Scientist: How does an antibody grip a site crowded with acidic loops, yet also offering aromatic rings and exposed backbone? The target is the C-terminal domain of SGF29, a SAGA complex subunit from Saccharomyces cerevisiae.

Target: PNAPILVGSEVAYKPRRGSADGEWIQCEVLKVVADGTRFEVRDPEPDELGNSGKVYKCNRKELLLIPPGFPTKNYPPGTKVLARYPETTTFYPAIVIGTKRDGTCRLRFDGEEEVDKETEVTRRLVLPSPTALAN

Starting antibody Fv: VH: EVQLVQSGAEVKKPGSSVKVSCKASGGTFIVKYISWVRQAPGQGLEWMGGINMTSGTANYAQKFQGRVTITADESTSTAYMELSSLRSEDTAVYYCARPDQTNLGFLSWGQGTLVTVSS VL: NFMLTQPHSVSESPGKTVTISCTRSSGKIILFSVYWYQQRPGSAPTTVIYRSDERPSGVPDRFSGSIDSSSNSASLTISGLKTEDEADYYCQSYDPFKGVSVFGGGTKLTVL

Predicted starting complex, target first:
Amino acid sequence: PNAPILVGSEVAYKPRRGSADGEWIQCEVLKVVADGTRFEVRDPEPDELGNSGKVYKCNRKELLLIPPGFPTKNYPPGTKVLARYPETTTFYPAIVIGTKRDGTCRLRFDGEEEVDKETEVTRRLVLPSPTALAN
Amino acid sequence: EVQLVQSGAEVKKPGSSVKVSCKASGGTFIVKYISWVRQAPGQGLEWMGGINMTSGTANYAQKFQGRVTITADESTSTAYMELSSLRSEDTAVYYCARPDQTNLGFLSWGQGTLVTVSS
Amino acid sequence: NFMLTQPHSVSESPGKTVTISCTRSSGKIILFSVYWYQQRPGSAPTTVIYRSDERPSGVPDRFSGSIDSSSNSASLTISGLKTEDEADYYCQSYDPFKGVSVFGGGTKLTVL
């Protein structure tokens, strides 16, 4: 099953229920409370003054663990995932097109308008979509 | 407490180049990205491009491709924007800004640098 | 690429509420966050809303942001208007898939 989410874990956090589908923000877990059912996560982006980033109080449903190591299982083509877009710290929905020999995922991001454009993302930054986990 | 401090105003002739600096100072965190935005007199804000301070990789708005060069010196936390082949319509205030790495909108802004291109 | 369209000007009396719209021309506005900037005459812009609905420290809670998927627009709402709110307001969105950042044309807010 899923590895536990602990203090110091990197996670993808969904900042608001009912907000834009698929924007999940990379955060760090500061606290785990209520026997592992509630969390405080910090946006690593400093605020406009350079102070610590915003802290969100959330539950497990709003988090996906970003694994610290290299996951060993590849996603089959057609798998719905959340992947961090290059040069950002935000995860967006995508579909797996394939996997390179080094484990790098070839993805098609939802909302991509350029015909046949694929984006390569390292496997560690490609997470199972919450809806895909029901399969 | 982190501030983006830009170099002073410049007056330039058409056909010349200008290089504006933007230094991040006053804090303990390392600024990872700097973006550049300009505003001609009486006009709105116009994105020019930005740079990853660590990798040195820059991206540019299509309008400025070929005329703008954005560079960085990570050791001094300073970014530079150089605009070449200046024309009178390049007269503007040039701002640097620190993007929110999450969605690359801007969290803080430099004070602006007026560049005047006189004919 | 896409455009963000704002009304050219809005006005309202002190103490009242104003809403400034920002409509995206193509693609879905809900896919990417919208930022809002305030610019007083002669000054650099300052960020008043980030990530569509969050406020930086020091920005009063009478400033709020929202997204409406049905009209494909973002909104900045300022309640309890004060004369110091008189400024130009710009929306902005970055589309990482296209590698572009786009500003709206700006809205001049007059507080009567």
């Amino acid at each position: 099953p899923n590895a536990p989410i602990l203090v110091g874990s990197e996670v993808a956090y969904k900042p608001r229920r009912g907000s834009a589908d698929g924007e999940w923000i990379q955060c760090e877990v500061l606290k785990v409370v209520a026997d592992g059912t509630r969390f405080e996560v910090r946006d690593p982006e400093p605020d406009e003054l350079g102070n610590s980033g915003k802290v969100y109080k959330c539950n497990r449903k709003e988090l996906l663990l970003i694994p610290p190591g290299f996951p060993t299982k590849n996603y089959p083509p057609g798998t719905k995932v959340l992947a961090r877009y290059p040069e950002t710290t935000t995860f967006y929905p995508a579909i797996v097109i394939g996997t390179k020999r080094d484990g790098t995922c070839r993805l098609r991001f939802d909302g991509e308008e350029e015909v046949d454009k694929e984006t390569e993302v390292t496997r560690r930054l490609v997470l199972p979509s919450p809806t895909a986990l029901a399969n | 407490e982190v501030q983006l401090v830009q170099s002073g105003a410049e007056v330039k002739k058409p056909g010349s180049s200008v290089k504006v600096s933007c230094k991040a100072s006053g804090g303990t965190f390392i600024v990872k990205y700097i973006s550049w935005v300009r505003q001609a007199p009486g006009q709105g804000l116009e994105w020019m491009g930005g740079i990853n301070m660590t990798s040195g990789t820059a991206n540019y708005a299509q309008k400025f491709q070929g005329r703008v060069t954005i560079t960085a010196d990570e050791s001094t936390s300073t970014a530079y924007m150089e605009l070449s082949s200046l024309r009178s319509e390049d007269t503007a205030v040039y701002y640097c800004a620190r993007p929110d790495q999450t969605n690359l909108g801007f969290l803080s802004w430099g004070q602006g640098t007026l560049v005047t291109v006189s004919s | 690429n896409f455009m963000l369209t704002q009304p050219h000007s809005v006005s309202e009396s002190p103490g009242k509420t104003v809403t400034i719209s920002c409509t995206r021309s193509s693609g879905k506005i809900i896919l990417f966050s919208v930022y809002w900037y305030q610019q007083r005459p002669g000054s650099a812009p300052t960020t008043v809303i980030y990530r569509s609905d969050e406020r930086p420290s020091g920005v009063p809670d009478r400033f709020s942001g929202s997204i409406d998927s049905s009209s494909n627009s973002a909104s900045l709402t300022i309640s309890g208007l004060k004369t110091e709110d008189e400024a130009d307001y710009y929306c902005q969105s970055y589309d990482p898939f296209k590698g572009v950042s786009v500003f709206g044309g700006g809205t001049k807010l007059t507080v009567l």

Colleague: The structures and binding effects here are all computed, not measured. Numbering runs sequentially along each chain.

Scientist: The first step puts aspartate in place of heavy-chain Thr102, which contacts target Ile25, Thr89 and Thr90, and glycine in place of light-chain Ile30, which has no steady partner. Is that a predicted improvement?

Colleague: No, roughly equal, so neither stays. Aspartate hydrogen-bonds to both threonines but leaves Ile25, perhaps an even trade. Glycine grazes target Gly22.

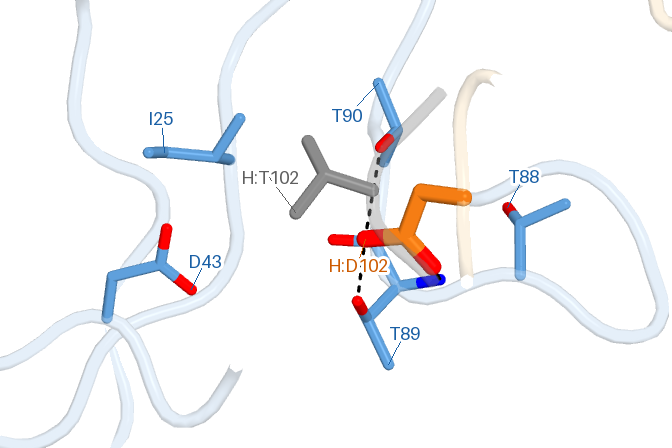
Aspartate (orange) in place of heavy-chain Thr102 (gray), with target Ile25, Thr89 and Thr90 (blue). These views use one predicted model apiece and draw its polar contacts as dashes; some don't hold up in repeat predictions, and the text doesn't count them.

Scientist: Does asparagine in place of heavy-chain Leu104, which brushes target Glu87 from CDR-H3, outperform the starting design?

Colleague: Yes, it is predicted to, and it stays. Asparagine hydrogen-bonds to target Tyr92, suggesting this position rewards a polar group.

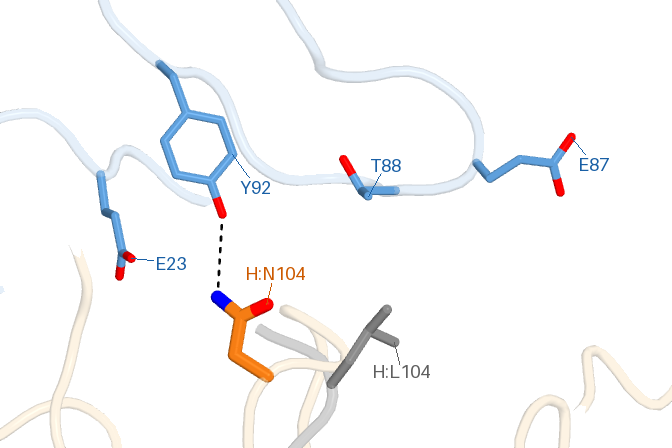
Asparagine in place of heavy-chain Leu104, with target Glu87 and Tyr92.

Scientist: Light-chain Pro56 rests against target Glu48, and light-chain Ser57 hydrogen-bonds to it. Would lysine and histidine in their respective places strengthen the grip?

Colleague: No, the modelled grip weakens. Lysine forms a salt bridge with Glu48, but histidine merely leans on it. The lost hydrogen bonds may matter, though neither mutation is tested alone.

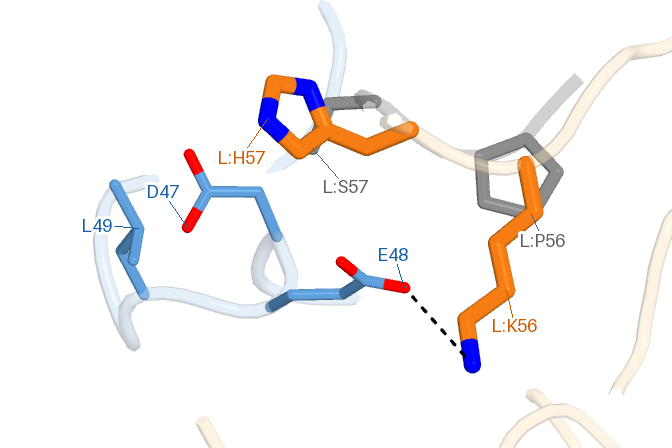
Lysine and histidine in place of light-chain Pro56 and Ser57, with target Glu48.

Scientist: Does tyrosine in place of light-chain Phe32, which lies against target Tyr92, retain, exceed or fall short of the best design so far?

Colleague: It retains the predicted binding and is not adopted. The ring still meets Tyr92, and the hydroxyl apparently adds little.

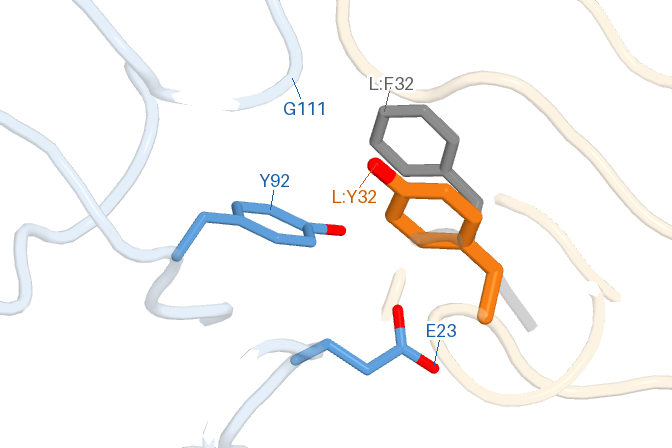
Tyrosine in place of light-chain Phe32, with target Tyr92.

Scientist: Is arginine in place of heavy-chain Asn104, the partner of target Tyr92, predicted to strengthen or weaken binding?

Colleague: Predicted to strengthen it slightly, so arginine stays. It hydrogen-bonds to the backbone of target Glu87 instead. A long, positive donor plausibly suits these acidic surroundings, although no salt bridge appears.

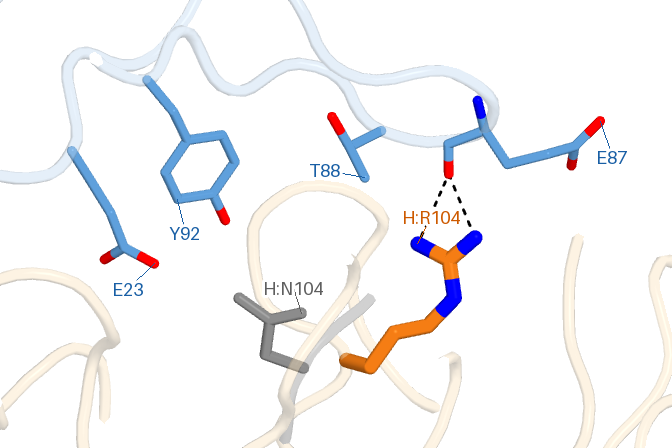
Arginine in place of heavy-chain Asn104, with target Glu87 and Tyr92.

Scientist: Is tyrosine in place of light-chain Gly27, which skims target Glu113, likely to gain or lose affinity?

Colleague: Likely neither; predicted affinity holds, and glycine remains. The ring finds no steady partner, so this spot probably lies at the interface's edge.

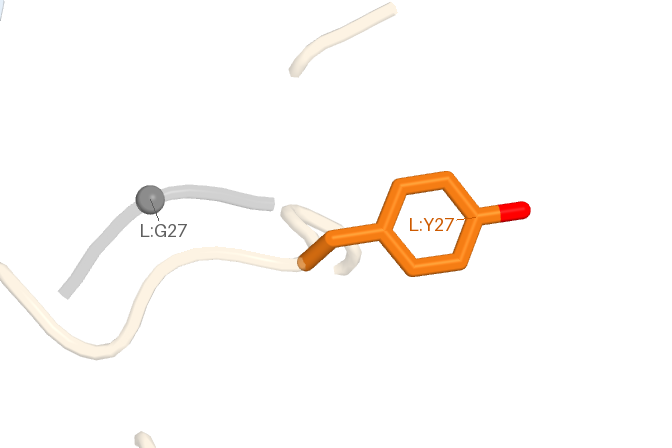
Tyrosine in place of light-chain Gly27, with the old binder overlaid on the new pose and no target residue close enough to draw.

Scientist: Next come tyrosine in place of heavy-chain Asp100, which touches target Glu45, and methionine in place of light-chain Phe97, which nestles among target Tyr85, Tyr92, Phe109, Gly111 and Glu112. Is that a predicted improvement?

Colleague: No, a step backward. Tyrosine hydrogen-bonds to target Asp43, but heavy-chain Arg98 loses its salt bridge to Glu45. Methionine gives up Gly111 and a backbone hydrogen bond to target Lys117. Either mutation could be responsible.

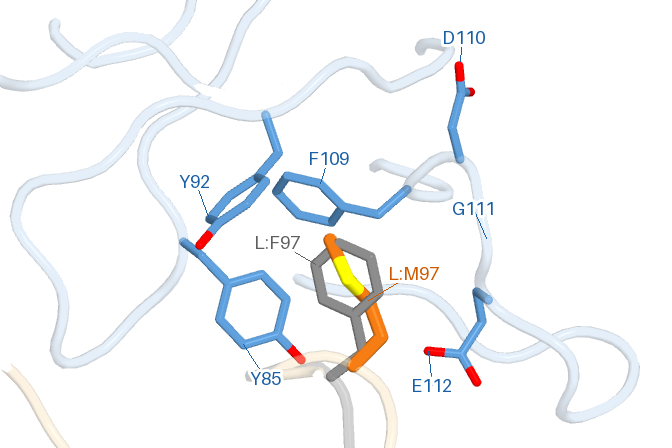
Methionine in place of light-chain Phe97, with target Tyr85, Tyr92 and Phe109.

Scientist: Does threonine in place of light-chain Phe97, in that same aromatic pocket, outperform the best design so far?

Colleague: No, it is predicted to underperform by a wide margin. Threonine still touches target Tyr85 and Glu112 but loses Tyr92, Phe109 and Gly111. It is probably too small to fill the pocket.

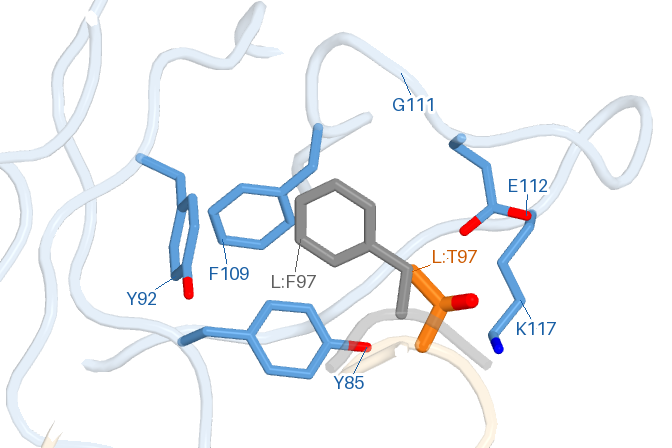
Threonine in place of light-chain Phe97, with target Tyr85, Tyr92 and Phe109.

Scientist: Take histidine in place of heavy-chain Thr102, now contacting target Ile25 and Thr90, with tyrosine in place of light-chain Phe32, beside target Tyr92. Would they strengthen the grip?

Colleague: Yes, computed binding strengthens, and both stay. Histidine fits against target Ile25, Gln26 and Asp43 and hydrogen-bonds to Asp43 and Thr89, while its backbone holds Thr89 and Thr90. Tyrosine keeps the Tyr92 contact and is neutral alone in the earlier step, so histidine probably supplies the gain.

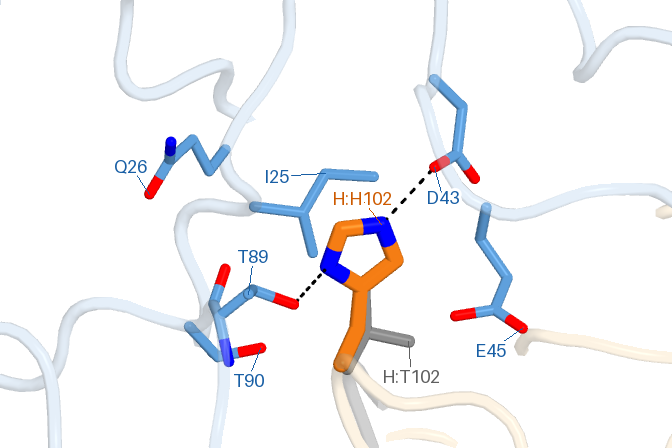
Histidine in place of heavy-chain Thr102, with target Ile25, Gln26, Asp43 and Thr89.

Scientist: With leucine in place of light-chain Phe97, among the target's aromatic rings, does binding hold, rise or fall short?

Colleague: It falls short in the prediction. Leucine keeps most pocket contacts but misses target Tyr92, suggesting that hydrophobicity alone cannot replace a broad, flat ring.

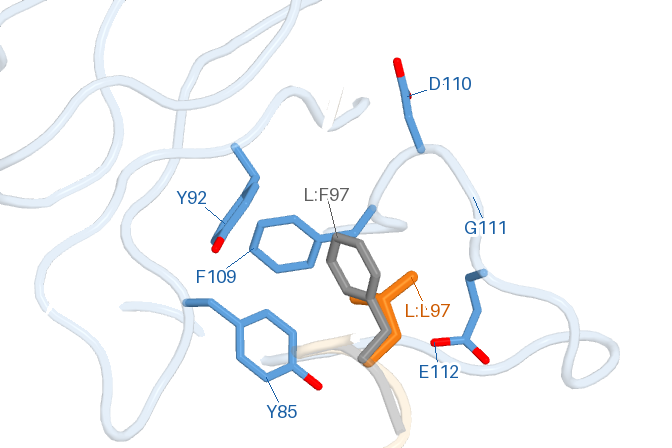
Leucine in place of light-chain Phe97, with target Tyr85, Tyr92 and Phe109.

Scientist: Consider methionine in place of heavy-chain Phe29, which covers target Pro46 and Gly50, and alanine in place of heavy-chain Asn103, now only grazing target Glu23 and Thr90. Is binding predicted to strengthen or weaken?

Colleague: Predicted to weaken slightly. Both keep their predecessors' contacts, so these don't explain the dip.

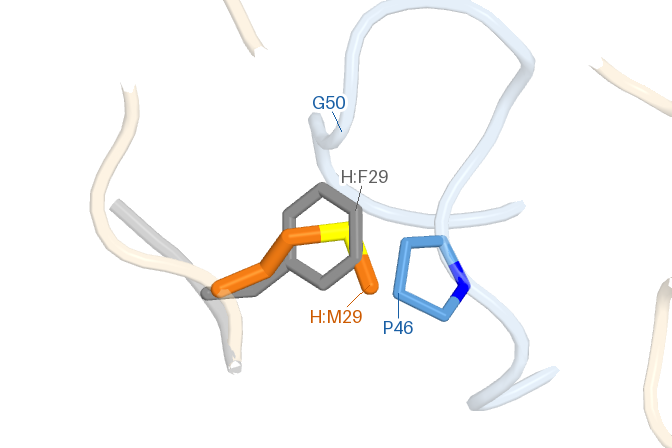
Methionine in place of heavy-chain Phe29, with target Pro46 and Gly50.

Scientist: Light-chain Glu54 forms a salt bridge with target Lys54 and a hydrogen bond with target Tyr56. Is tryptophan in its place likely to gain or lose affinity?

Colleague: It is expected to lose affinity. Tryptophan rests against Tyr56 but makes neither polar bond, and bulk apparently cannot compensate.

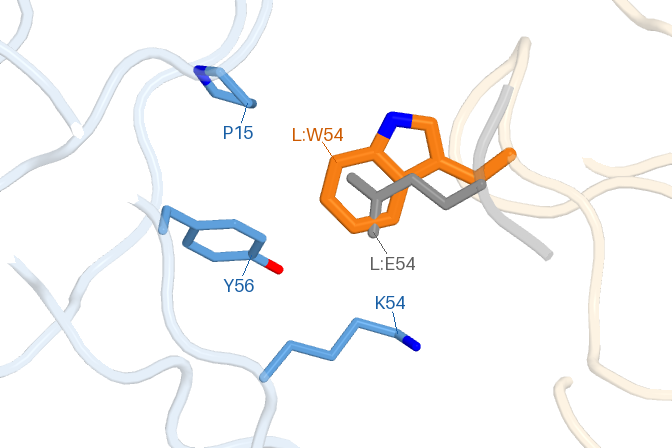
Tryptophan in place of light-chain Glu54, with target Lys54 and Tyr56.

Scientist: Is glycine in place of light-chain Ile30, which now brushes target Arg17 and Ser19, a predicted improvement on its own?

Colleague: No, a setback, despite a new backbone hydrogen bond with target Asp21. Heavy-chain Tyr33 and Gln101 lose bonds to the target, so a looser CDR-L1 may shift the fit, though the cause is uncertain.

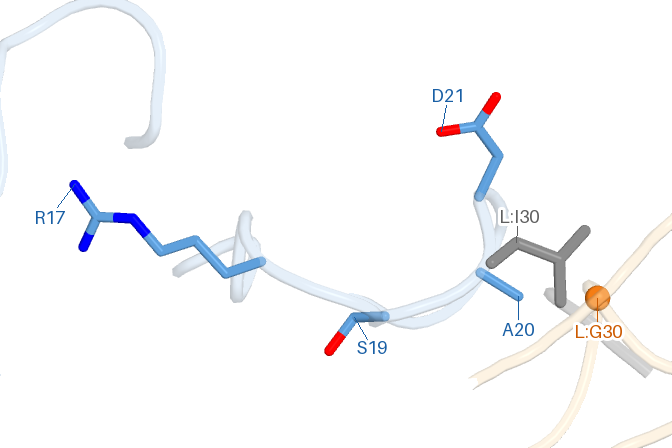
Glycine in place of light-chain Ile30, with target Arg17, Ser19 and Asp21.

Scientist: Does tryptophan in place of light-chain Ser52, which scarcely reaches target Arg17, outperform the best design so far?

Colleague: No, they are predicted to perform alike, and serine remains. Tryptophan lies along target Arg17 and Gly18, but covering this loop seems to earn little.

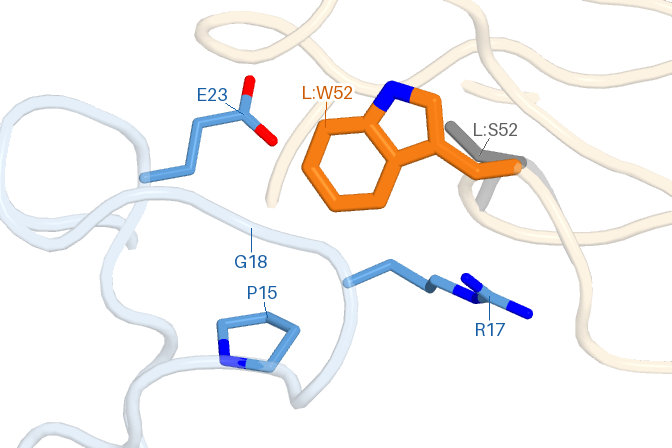
Tryptophan in place of light-chain Ser52, with target Arg17 and Gly18.

Scientist: Would aspartate in place of heavy-chain His102, which spans target Ile25, Gln26, Asp43, Thr89 and Thr90, strengthen the grip?

Colleague: No, the modelled grip weakens greatly. Aspartate bonds to both threonines, as in the first step, but loses Ile25, Gln26 and Asp43. Like threonine, it probably lacks the reach to span this patch.

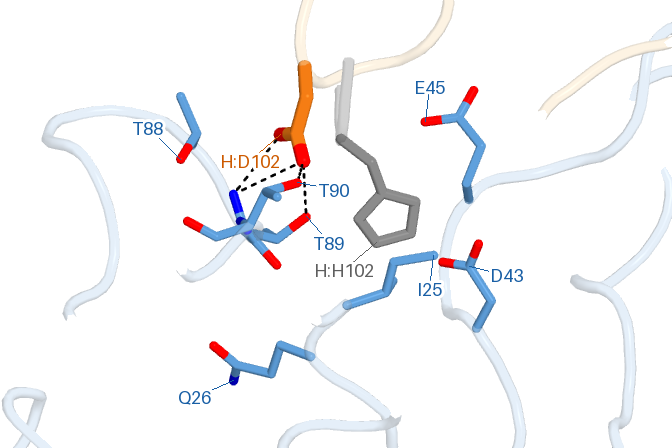
Aspartate in place of heavy-chain His102, with target Ile25, Gln26, Asp43 and Thr89.

Scientist: Heavy-chain Asp100 sits near the like charge of target Glu45. With lysine in its place, does binding hold, rise or fall short?

Colleague: Predicted binding falls short, even though lysine forms salt bridges with target Asp43 and Glu45. Heavy-chain Val2, Phe29 and Leu107 lose contacts along the target's Glu45 to Gly50 loop, so accommodating lysine may cost more than the bridges repay.

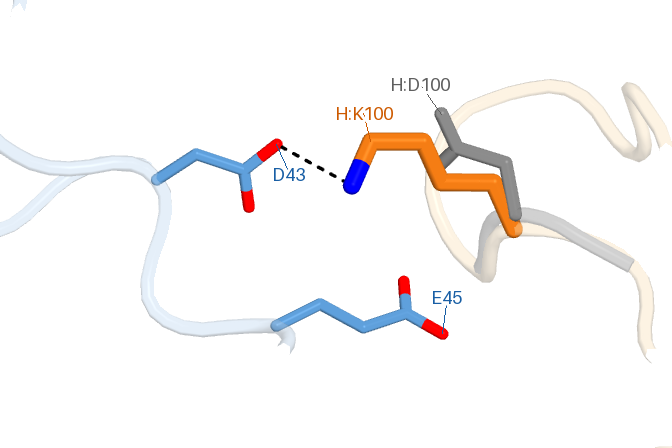
Lysine in place of heavy-chain Asp100, with target Asp43 and Glu45.

Scientist: Which design is best overall?

Colleague: The one carrying heavy-chain His102 and Arg104 and light-chain Tyr32. It is predicted to bind far better than the start, with a confidently modelled interface.

Its sequence: VH: EVQLVQSGAEVKKPGSSVKVSCKASGGTFIVKYISWVRQAPGQGLEWMGGINMTSGTANYAQKFQGRVTITADESTSTAYMELSSLRSEDTAVYYCARPDQHNRGFLSWGQGTLVTVSS VL: NFMLTQPHSVSESPGKTVTISCTRSSGKIILYSVYWYQQRPGSAPTTVIYRSDERPSGVPDRFSGSIDSSSNSASLTISGLKTEDEADYYCQSYDPFKGVSVFGGGTKLTVL

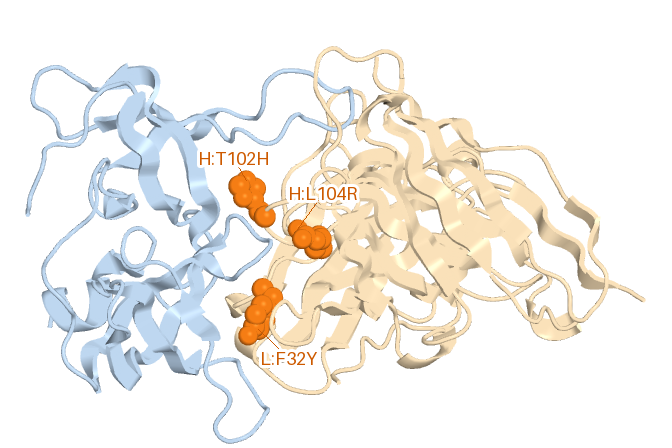
The final complex, with the target pale blue, the binder pale orange and the changed side chains as orange spheres.

Scientist: So what does this target want from a binder?

Colleague: The predictions favor two anchors: phenylalanine at light-chain 97, filling the pocket of target Tyr85, Tyr92 and Phe109, and histidine at heavy-chain 102, linking target Asp43 and Thr89. They also favor a hydrogen-bond donor at heavy-chain 104, with arginine slightly ahead of asparagine, and glutamate at light-chain 54, facing target Lys54. Phenylalanine or tyrosine serves at light-chain 32.

They disfavor trading either anchor's ring for the non-aromatic side chains tried, replacing light-chain Pro56 and Ser57 together, and putting glycine at light-chain 30. Extra rings at the rim bring no predicted gain, and even on this acidic surface, a new salt bridge may not pay if existing loop contacts are lost.